Student: What surface does this antibody Fv cover on its target, a chemotaxis protein from Aeromonas, or possibly one domain of it?

Target: MKIIAQILSGTDITTATKDRDGRKVTTGQVKLLTTDPSQIIDVAITEEQVTAGYHGMLKTIAGKGPTEFMVEYRNGSFGDDNGRHRQFNGFRLVDLPASVQNAKA

Starting Fv: VH: EVTLKESGPALVKPTQTLTLTCTFSGFSLSDSTIGVGWIRQPPGKALEWLANIFSRDRKMYNPSLKNRLTISKDTSKNQVVLTMTNMDPVDTATYYCARFENTAYDVWGQGTMVTVSS VL: DIQMTQSPSSLSASVGDRVTITCLASEDIDDLLAWYQQKPGKAPKLLIYAADNLQSGVPSRFSGSGSGTDYTLTISSLQPEDFATYYCQQSMFYPYTFGGGTKVEIK

Predicted complex (target, then binder):
């Protein structure tokens, strides 16, 4: 879904490297300030998206006011590849806002 | 074992287009968490990032060079190709391809020296 | 573009010395900092990724630390094979940038 939101500061984009089944995985998160109502939502940046540089491109629009974001809310449970049951609910980033996409990307 | 190897001409004349091929083994660009990039190093100078390509054909280019660079892949041949137009003597460098994983280049090719001169 | 400033540009050290090399980013890079070793005529070799994660097969005498804009590579006891040039690289901001390098020479 499309939402109007902004990134207030570059510090609202973060990454973390974690051990996942014997390999290191780096994922990210961006905090978005929505409007009407005004609230902060946490939007996940996947390992694939971090590899593709999404975290760094999002930093270029921090502090530059509202823009349109493509996010997907996920709610449910699944078994992972190791047979564990996992609960998830939250937003994930679908794609970069048009305002940061590189013409040749 | 993961390996990458660069191939292309050792000598290019000014204004010509350089085409470099990276042939790799031990991994596949079908893995969405892996990319292949190109980095160059002029003699005695620092490394400069050129471009990355990923499994979903997403591409990233150094903005200072993006009008001169094109990166593509041939998944069936485990190859990545870089072209760089309008070569100039300042582009003389060793060109490396490398695997991008976990926000760093973890395996590098041996490099290929490209000299640009008349 | 993010400038990566390495210090010192060169140093001389003896086998067994503790060596520290610093890397300053012009902006906060959120620990997305790699360290590479390069010997003359060879490709770079990854030592450390994401500031403090030791790459597989790298000796434990190498370690990374730091946060924000300030990062450090430490060699706890310098060995003969460690005489090389070291580069940092950030992967937080597009485009990715390298430091200017630090040459470690035998004293």
């Amino acid at each position: 879904m499309k939402i109007i939101a902004q990134i207030l500061s570059g510090t609202d984009i973060t990454t973390a490297t974690k051990d996942r089944d014997g390999r290191k995985v780096t994922t990210g998160q961006v905090k978005l300030l929505t409007t009407d109502p005004s609230q902060i939502i946490d939007v996940a940046i996947t390992e694939e998206q971090v590899t593709a540089g999404y975290h760094g491109m999002l930093k270029t629009i921090a502090g530059k006011g509202p823009t349109e974001f493509m996010v997907e809310y996920r709610n449910g449970s699944f078994g992972d590849d190791n047979g564990r049951h996992r609960q998830f609910n939250g937003f994930r980033l679908v794609d970069l806002p048009a305002s940061v996409q590189n013409a040749k990307a | 074992e993961v390996t990458l190897k660069e191939s292309g001409p050792a000598l290019v004349k000014p204004t010509q287009t350089l085409t470099l091929t990276c042939t790799f083994s031990g991994f596949s660009l079908s893995d969405s968490t892996i990319g292949v990039g190109w980095i160059r190093q002029p003699p005695g100078k620092a490394l400069e990032w050129l471009a990355n390509i990923f499994s979903r054909d997403r591409k990233m280019y150094n903005p200072s060079l993006k009008n001169r660079l094109t990166i593509s892949k041939d998944t069936s041949k485990n190859q990545v190709v870089l072209t760089m137009t309008n070569m100039d003597p300042v582009d003389t460098a060793t060109y490396y391809c490398a695997r991008f994983e976990n926000t760093a280049y973890d395996v590098w090719g041996q490099g290929t020296m490209v000299t640009v001169s008349s | 573009d993010i400038q990566m400033t390495q210090s010192p540009s060169s140093l001389s050290a003896s086998v067994g010395d503790r060596v520290t090399i610093t890397c300053l980013a012009s902006e906060d890079i959120d620990d997305l900092l790699a360290w590479y070793q390069q010997k003359p005529g060879k490709a770079p070799k990854l030592l450390i990724y994401a500031a403090d994660n030791l790459q597989s097969g790298v000796p434990s005498r190498f370690s990374g630390s730091g946060s924000g804009t300030d990062y450090t590579l430490t060699i706890s006891s310098l060995q003969p094979e460690d005489f090389a040039t070291y580069y940092c690289q950030q992967s937080m901001f597009y485009p990715y940038t390298f430091g200017g390098g630090t040459k470690v020479e035998i004293k």

Tutor: It covers a helical stretch from E47 to T60, strands around T15 and K24, and loop residues including D95 and K104. Numbering is sequential along each chain, not by an antibody scheme. All structures and binding changes here are computed, not measured.

Student: What does heavy-chain Y61F do in the opening round?

Tutor: Predicted affinity is essentially unchanged. Either ring at this CDR-H2 position rests against target K104, suggesting the hydroxyl is dispensable. Light-chain Y94 gains a contact with target N102, but the starting design remains the current lead.

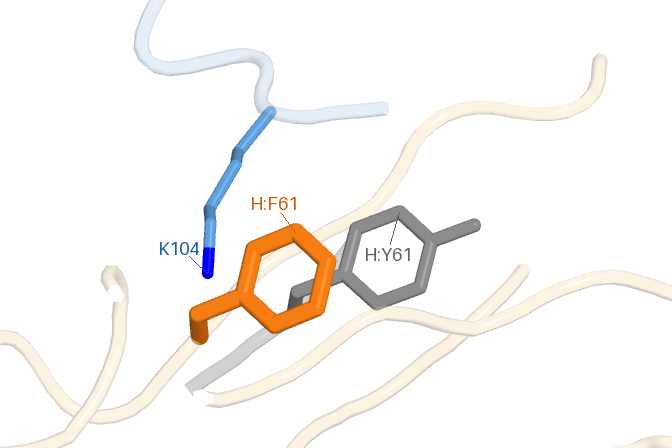
Heavy-chain Y61F beside target K104, with the old side chain gray, the new one orange and target residues blue. Each close-up shows one of several predicted models, with close polar atoms joined by dashes; the text counts only contacts that most of the models share.

Student: And heavy-chain R58V?

Tutor: It is predicted to bind far worse. This CDR-H2 arginine forms a salt bridge with target D95, and both hydrogen-bonds to and lies against target Y54. The variant cannot be placed reliably, plausibly because valine lacks the reach and charge for those interactions.

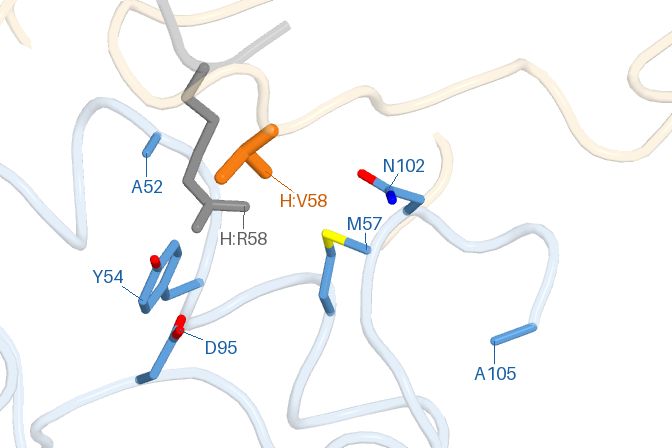
Heavy-chain R58V with target Y54 and D95.

Student: What about heavy-chain N102A, in CDR-H3?

Tutor: Predicted binding holds about level, so the substitution is not kept. Asparagine sits against target K24, whereas alanine only grazes target T26, and light-chain Y94 loses contact with target M57. The lost contacts seem to contribute little here.

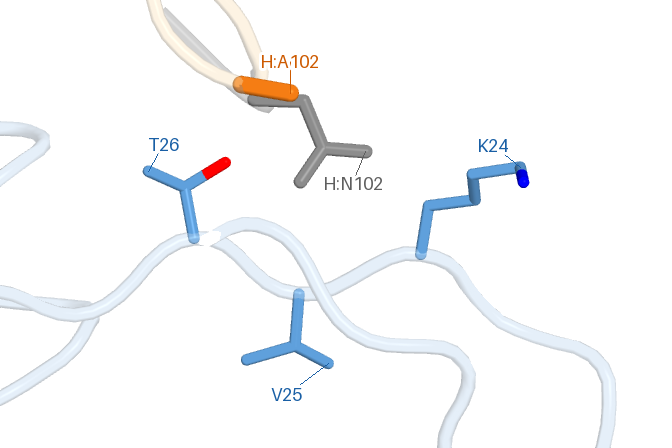
Heavy-chain N102A with target K24, V25 and T26.

Student: How does heavy-chain T33Q/M60H with light-chain L32Q fare?

Tutor: Predicted affinity decreases sharply. Originally, heavy-chain T33 meets target E47, heavy-chain M60 brushes target A52 and G53, and light-chain L32 nestles against target T15 and H55. No dependable structure emerges, and the effects cannot be separated.

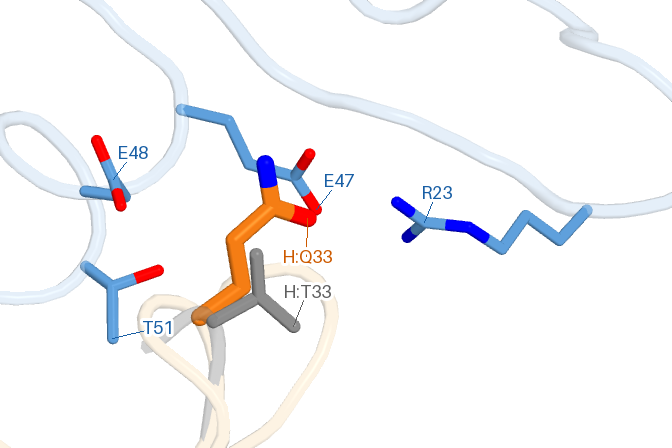
Heavy-chain T33Q, overlaid on the earlier design's pose, near target E47, E48 and T51.

Student: What happens with an aromatic ring, heavy-chain R58F?

Tutor: That is a much poorer predicted binder, with no trustworthy placement. Phenylalanine is bulky but cannot reproduce the hydrogen bond to target Y54 or the salt bridge to target D95. Together with valine, it suggests that hydrophobic surface cannot replace arginine's polar tip.

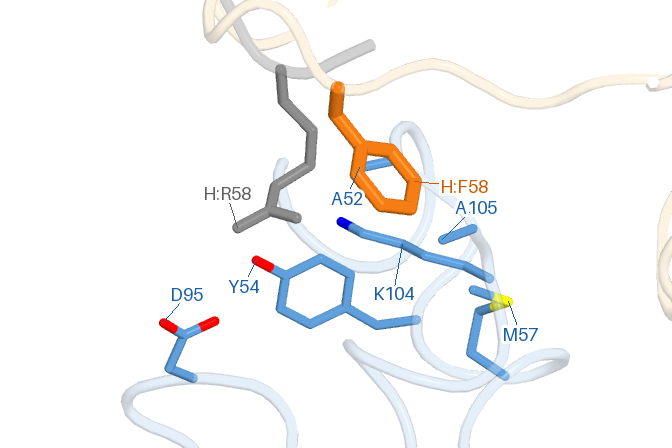
Heavy-chain R58F with target Y54, M57 and D95.

Student: And heavy-chain R58Q/T103H with light-chain D30N?

Tutor: It is predicted to bind much worse, and its arrangement is uncertain. Glutamine removes the charge that pairs with target D95, a plausible cause. However, the round also alters heavy-chain T103, which touches target T26, and light-chain D30, which hydrogen-bonds to target T15.

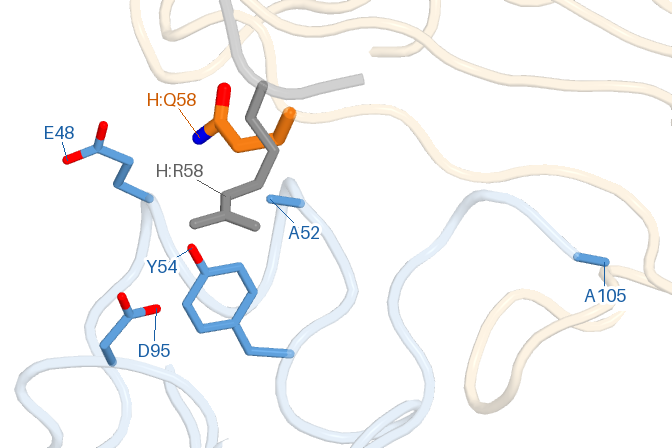
Heavy-chain R58Q with target A52, Y54 and D95.

Student: What does heavy-chain I34P do?

Tutor: Predicted affinity decreases, and the complex is not modelled with confidence. This CDR-H1 isoleucine hardly reaches target T51, so contacts don't explain the result. Proline restricts the backbone and might distort the loop.

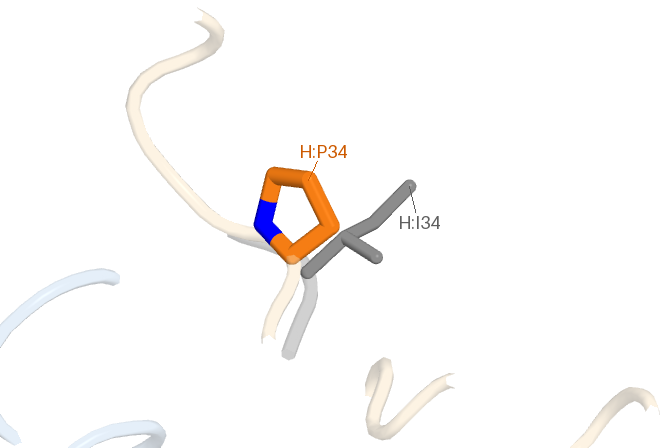
Heavy-chain I34P, with no target residue close enough to draw.

Student: How about heavy-chain S32A/R56N with light-chain L32W?

Tutor: It is a far poorer predicted binder. In the current lead, target E48 takes a hydrogen bond from heavy-chain S32 and a salt bridge from heavy-chain R56. The substitutions remove that hydroxyl and charge, while tryptophan may crowd target T15 and H55. Without a reliable structure, both explanations are inferences.

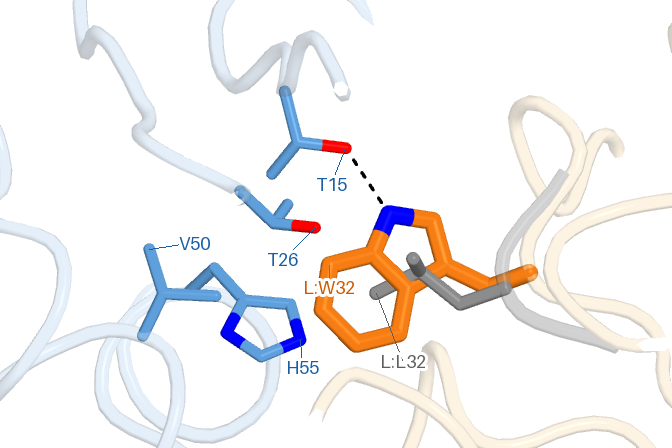
Light-chain L32W with target T15, T26 and H55.

Student: And light-chain D30L, in CDR-L1?

Tutor: Predicted affinity stays about the same, and the current lead stands. Aspartate touches target T14 and hydrogen-bonds to the side chain and backbone of target T15. Leucine instead leans on target I13 and bonds to T15 through its own backbone, so new packing may offset the lost polar contacts.

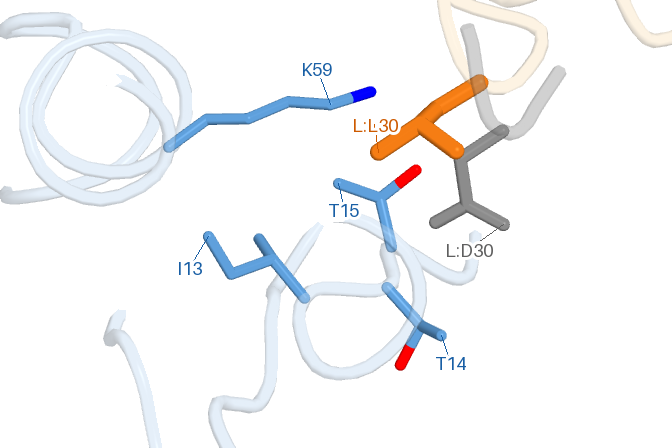
Light-chain D30L with target I13, T14 and T15.

Student: What comes of heavy-chain R56Y/R58E with light-chain M92Y?

Tutor: Predicted affinity decreases greatly, leaving no credible pose. Both arginines that pair with target acids are gone, and glutamate could repel target D95. Tyrosine may also disturb the fit of light-chain M92 against target I13, H55 and K59.

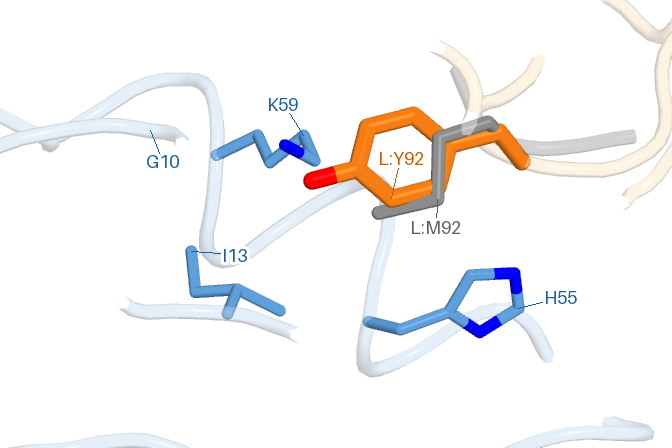
Light-chain M92Y, overlaid on the earlier design's pose, with target I13, H55 and K59.

Student: And heavy-chain R56N with light-chain L32W/M92L?

Tutor: This variant is predicted to bind far worse. It gives up the salt bridge to target E48 and reshapes both side chains lying against target H55. Its new contacts are uncertain, and no single substitution can be blamed.

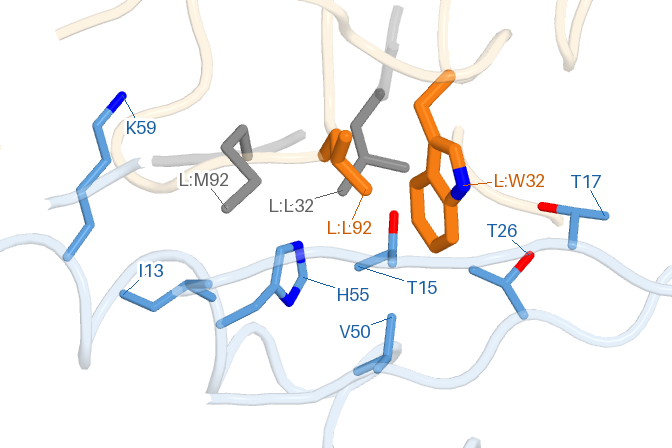
Light-chain L32W/M92L with target I13, T15, H55 and K59.

Student: What about heavy-chain R56F/K59L with light-chain L32Q?

Tutor: The result is a much poorer predicted binder that cannot be positioned confidently. Heavy-chain K59 has no consistent target contact to lose. Removing the charge facing target E48, or making the leucine beside target T15 and H55 polar, therefore seems a likelier cause.

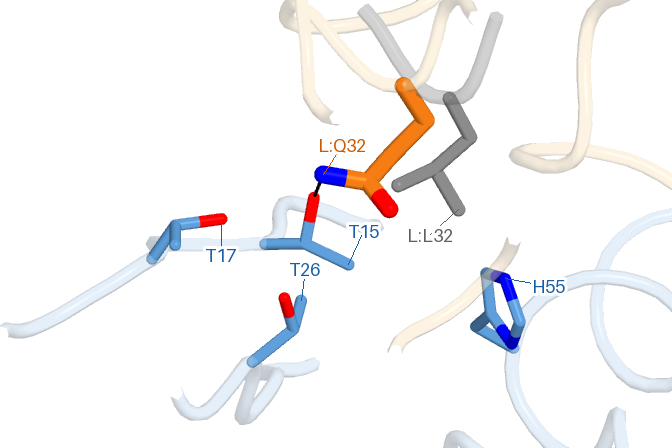
Light-chain L32Q with target T15, T17 and H55.

Student: How does heavy-chain R56K/R58V with light-chain L32Y do?

Tutor: Predicted affinity decreases steeply, with no settled geometry. Lysine keeps a positive charge for target E48, while tyrosine adds bulk near target H55. Since heavy-chain R58V alone causes a large predicted loss, this round cannot show whether either is tolerated.

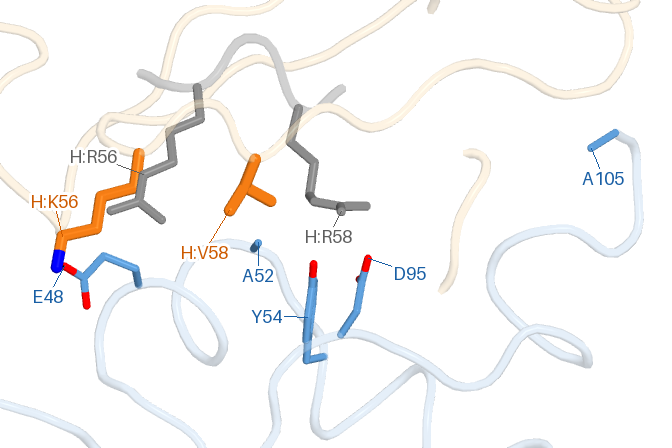
Heavy-chain R56K/R58V with target E48, Y54 and D95.

Student: And heavy-chain R56L with light-chain L32I/Y94S?

Tutor: It is predicted to bind much worse. Leucine cannot form the salt bridge to target E48, isoleucine changes the shape facing target T15 and H55, and serine lacks the ring that meets target M57. Any could matter, and the modelled complex is too uncertain to decide.

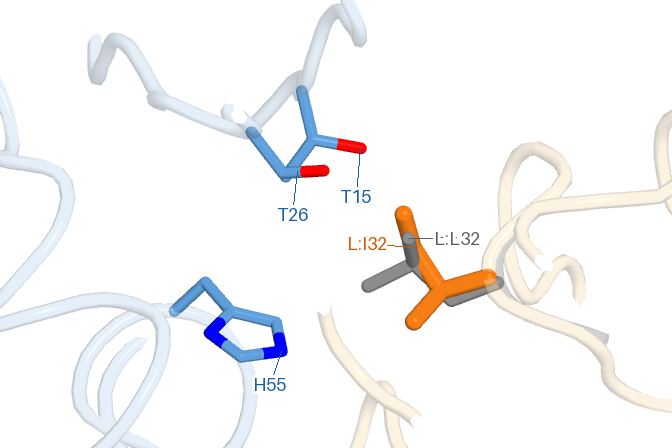
Light-chain L32I, overlaid on the earlier design's pose, with target T15, T26 and H55.

Student: What does light-chain F93N do, in CDR-L3?

Tutor: Predicted affinity increases greatly, and this becomes the current lead. Phenylalanine rests against target K59, whereas asparagine settles on target G56 and hydrogen-bonds to its backbone. Neighbouring light-chain M92 also gains a backbone hydrogen bond to target H55. Glycine leaves the helix backbone accessible, which probably suits a compact amide better than a large ring.

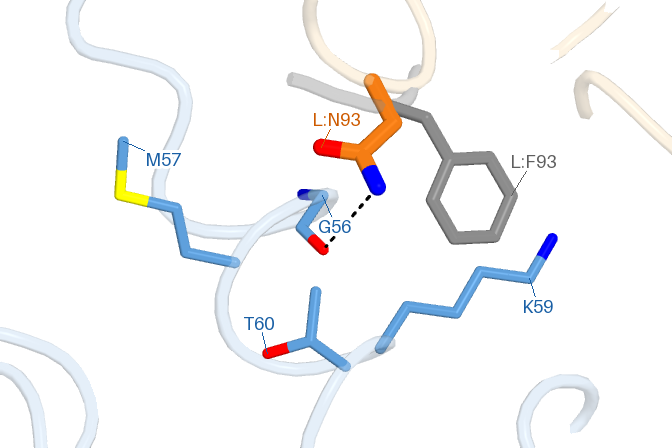
Light-chain F93N with target G56, M57 and K59.

Student: What about adding heavy-chain F54N/K59F with light-chain S91G?

Tutor: That gives a better predicted binder, and all three join the current lead. Heavy-chain F59 lies against target K104 and A105, where lysine had no steady partner. Heavy-chain N54 only skims target E48 and A52, giving up phenylalanine's packing against target T51 and A52. Light-chain G91 preserves the backbone hydrogen bond to target H55.

Elsewhere, heavy-chain N102 packs against target T26 and bonds to its backbone, while heavy-chain T103 leaves T26 and light-chain L32 leaves target H55. Heavy-chain E101 comes near the like-charged target E47. The new aromatic contact may outweigh the costs, but no variant isolates it.

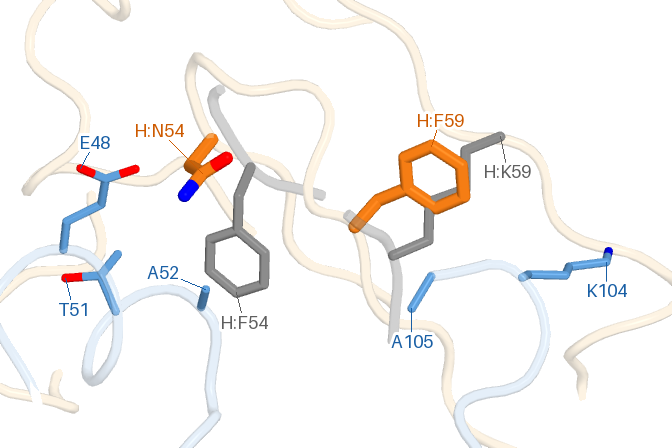
Heavy-chain F54N/K59F with target T51, A52, K104 and A105.

Student: And heavy-chain S32M/F59E with light-chain Y49K?

Tutor: It is predicted to bind worse than the current lead and is dropped. Methionine still touches target E48 but loses serine's hydrogen bond. Glutamate loses the ring's contacts with target K104 and A105, and lysine scarcely reaches target K24, where the framework tyrosine rested. Heavy-chain T103 regains target T26, but heavy-chain R56 loses packing against target E48, and heavy-chain N102 loses a bond to the target K24 backbone. The cost may be shared among the substitutions.

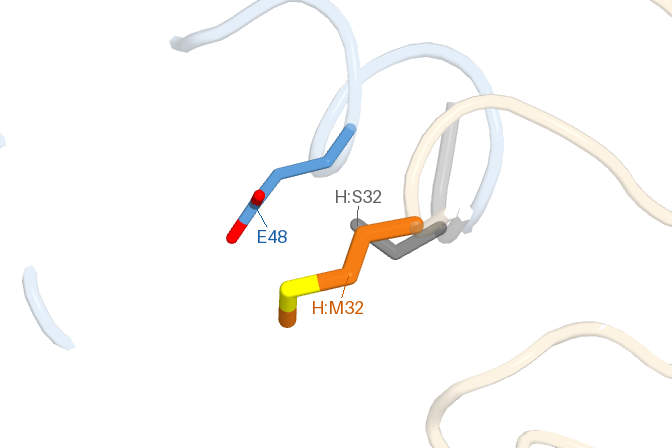
Heavy-chain S32M with target E48.

Student: Which design comes out best overall?

Tutor: The one carrying heavy-chain F54N/K59F and light-chain S91G/F93N. It is a far better predicted binder than the start, with a confidently modelled interface.

Its sequence: VH: EVTLKESGPALVKPTQTLTLTCTFSGFSLSDSTIGVGWIRQPPGKALEWLANINSRDRFMYNPSLKNRLTISKDTSKNQVVLTMTNMDPVDTATYYCARFENTAYDVWGQGTMVTVSS VL: DIQMTQSPSSLSASVGDRVTITCLASEDIDDLLAWYQQKPGKAPKLLIYAADNLQSGVPSRFSGSGSGTDYTLTISSLQPEDFATYYCQQGMNYPYTFGGGTKVEIK

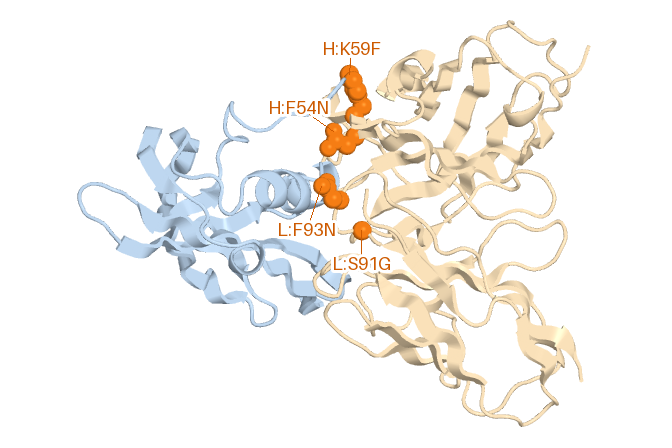
The whole final complex, target pale blue and binder pale orange, with side chains that differ from the start as orange spheres.

Student: So what does this target want from a binder?

Tutor: The predictions most clearly favor arginine at heavy-chain 58, reaching target Y54 and D95, and asparagine at light-chain 93, bonding to the target G56 backbone. Beside it, the backbone of light-chain 91 and 92 engages target H55 and G56.

With less certainty, since the evidence comes from combined substitutions, they favor heavy-chain S32 and R56 around target E48, a ring at heavy-chain 59 against target K104 and A105, and leucine at light-chain 32 beside target T15. Heavy-chain Y61F and N102A and light-chain D30L appear tolerated in the starting design. The predictions argue against hydrophobic replacements at heavy-chain 58, proline at heavy-chain 34, and combinations that strip away the partners of the target's acidic residues.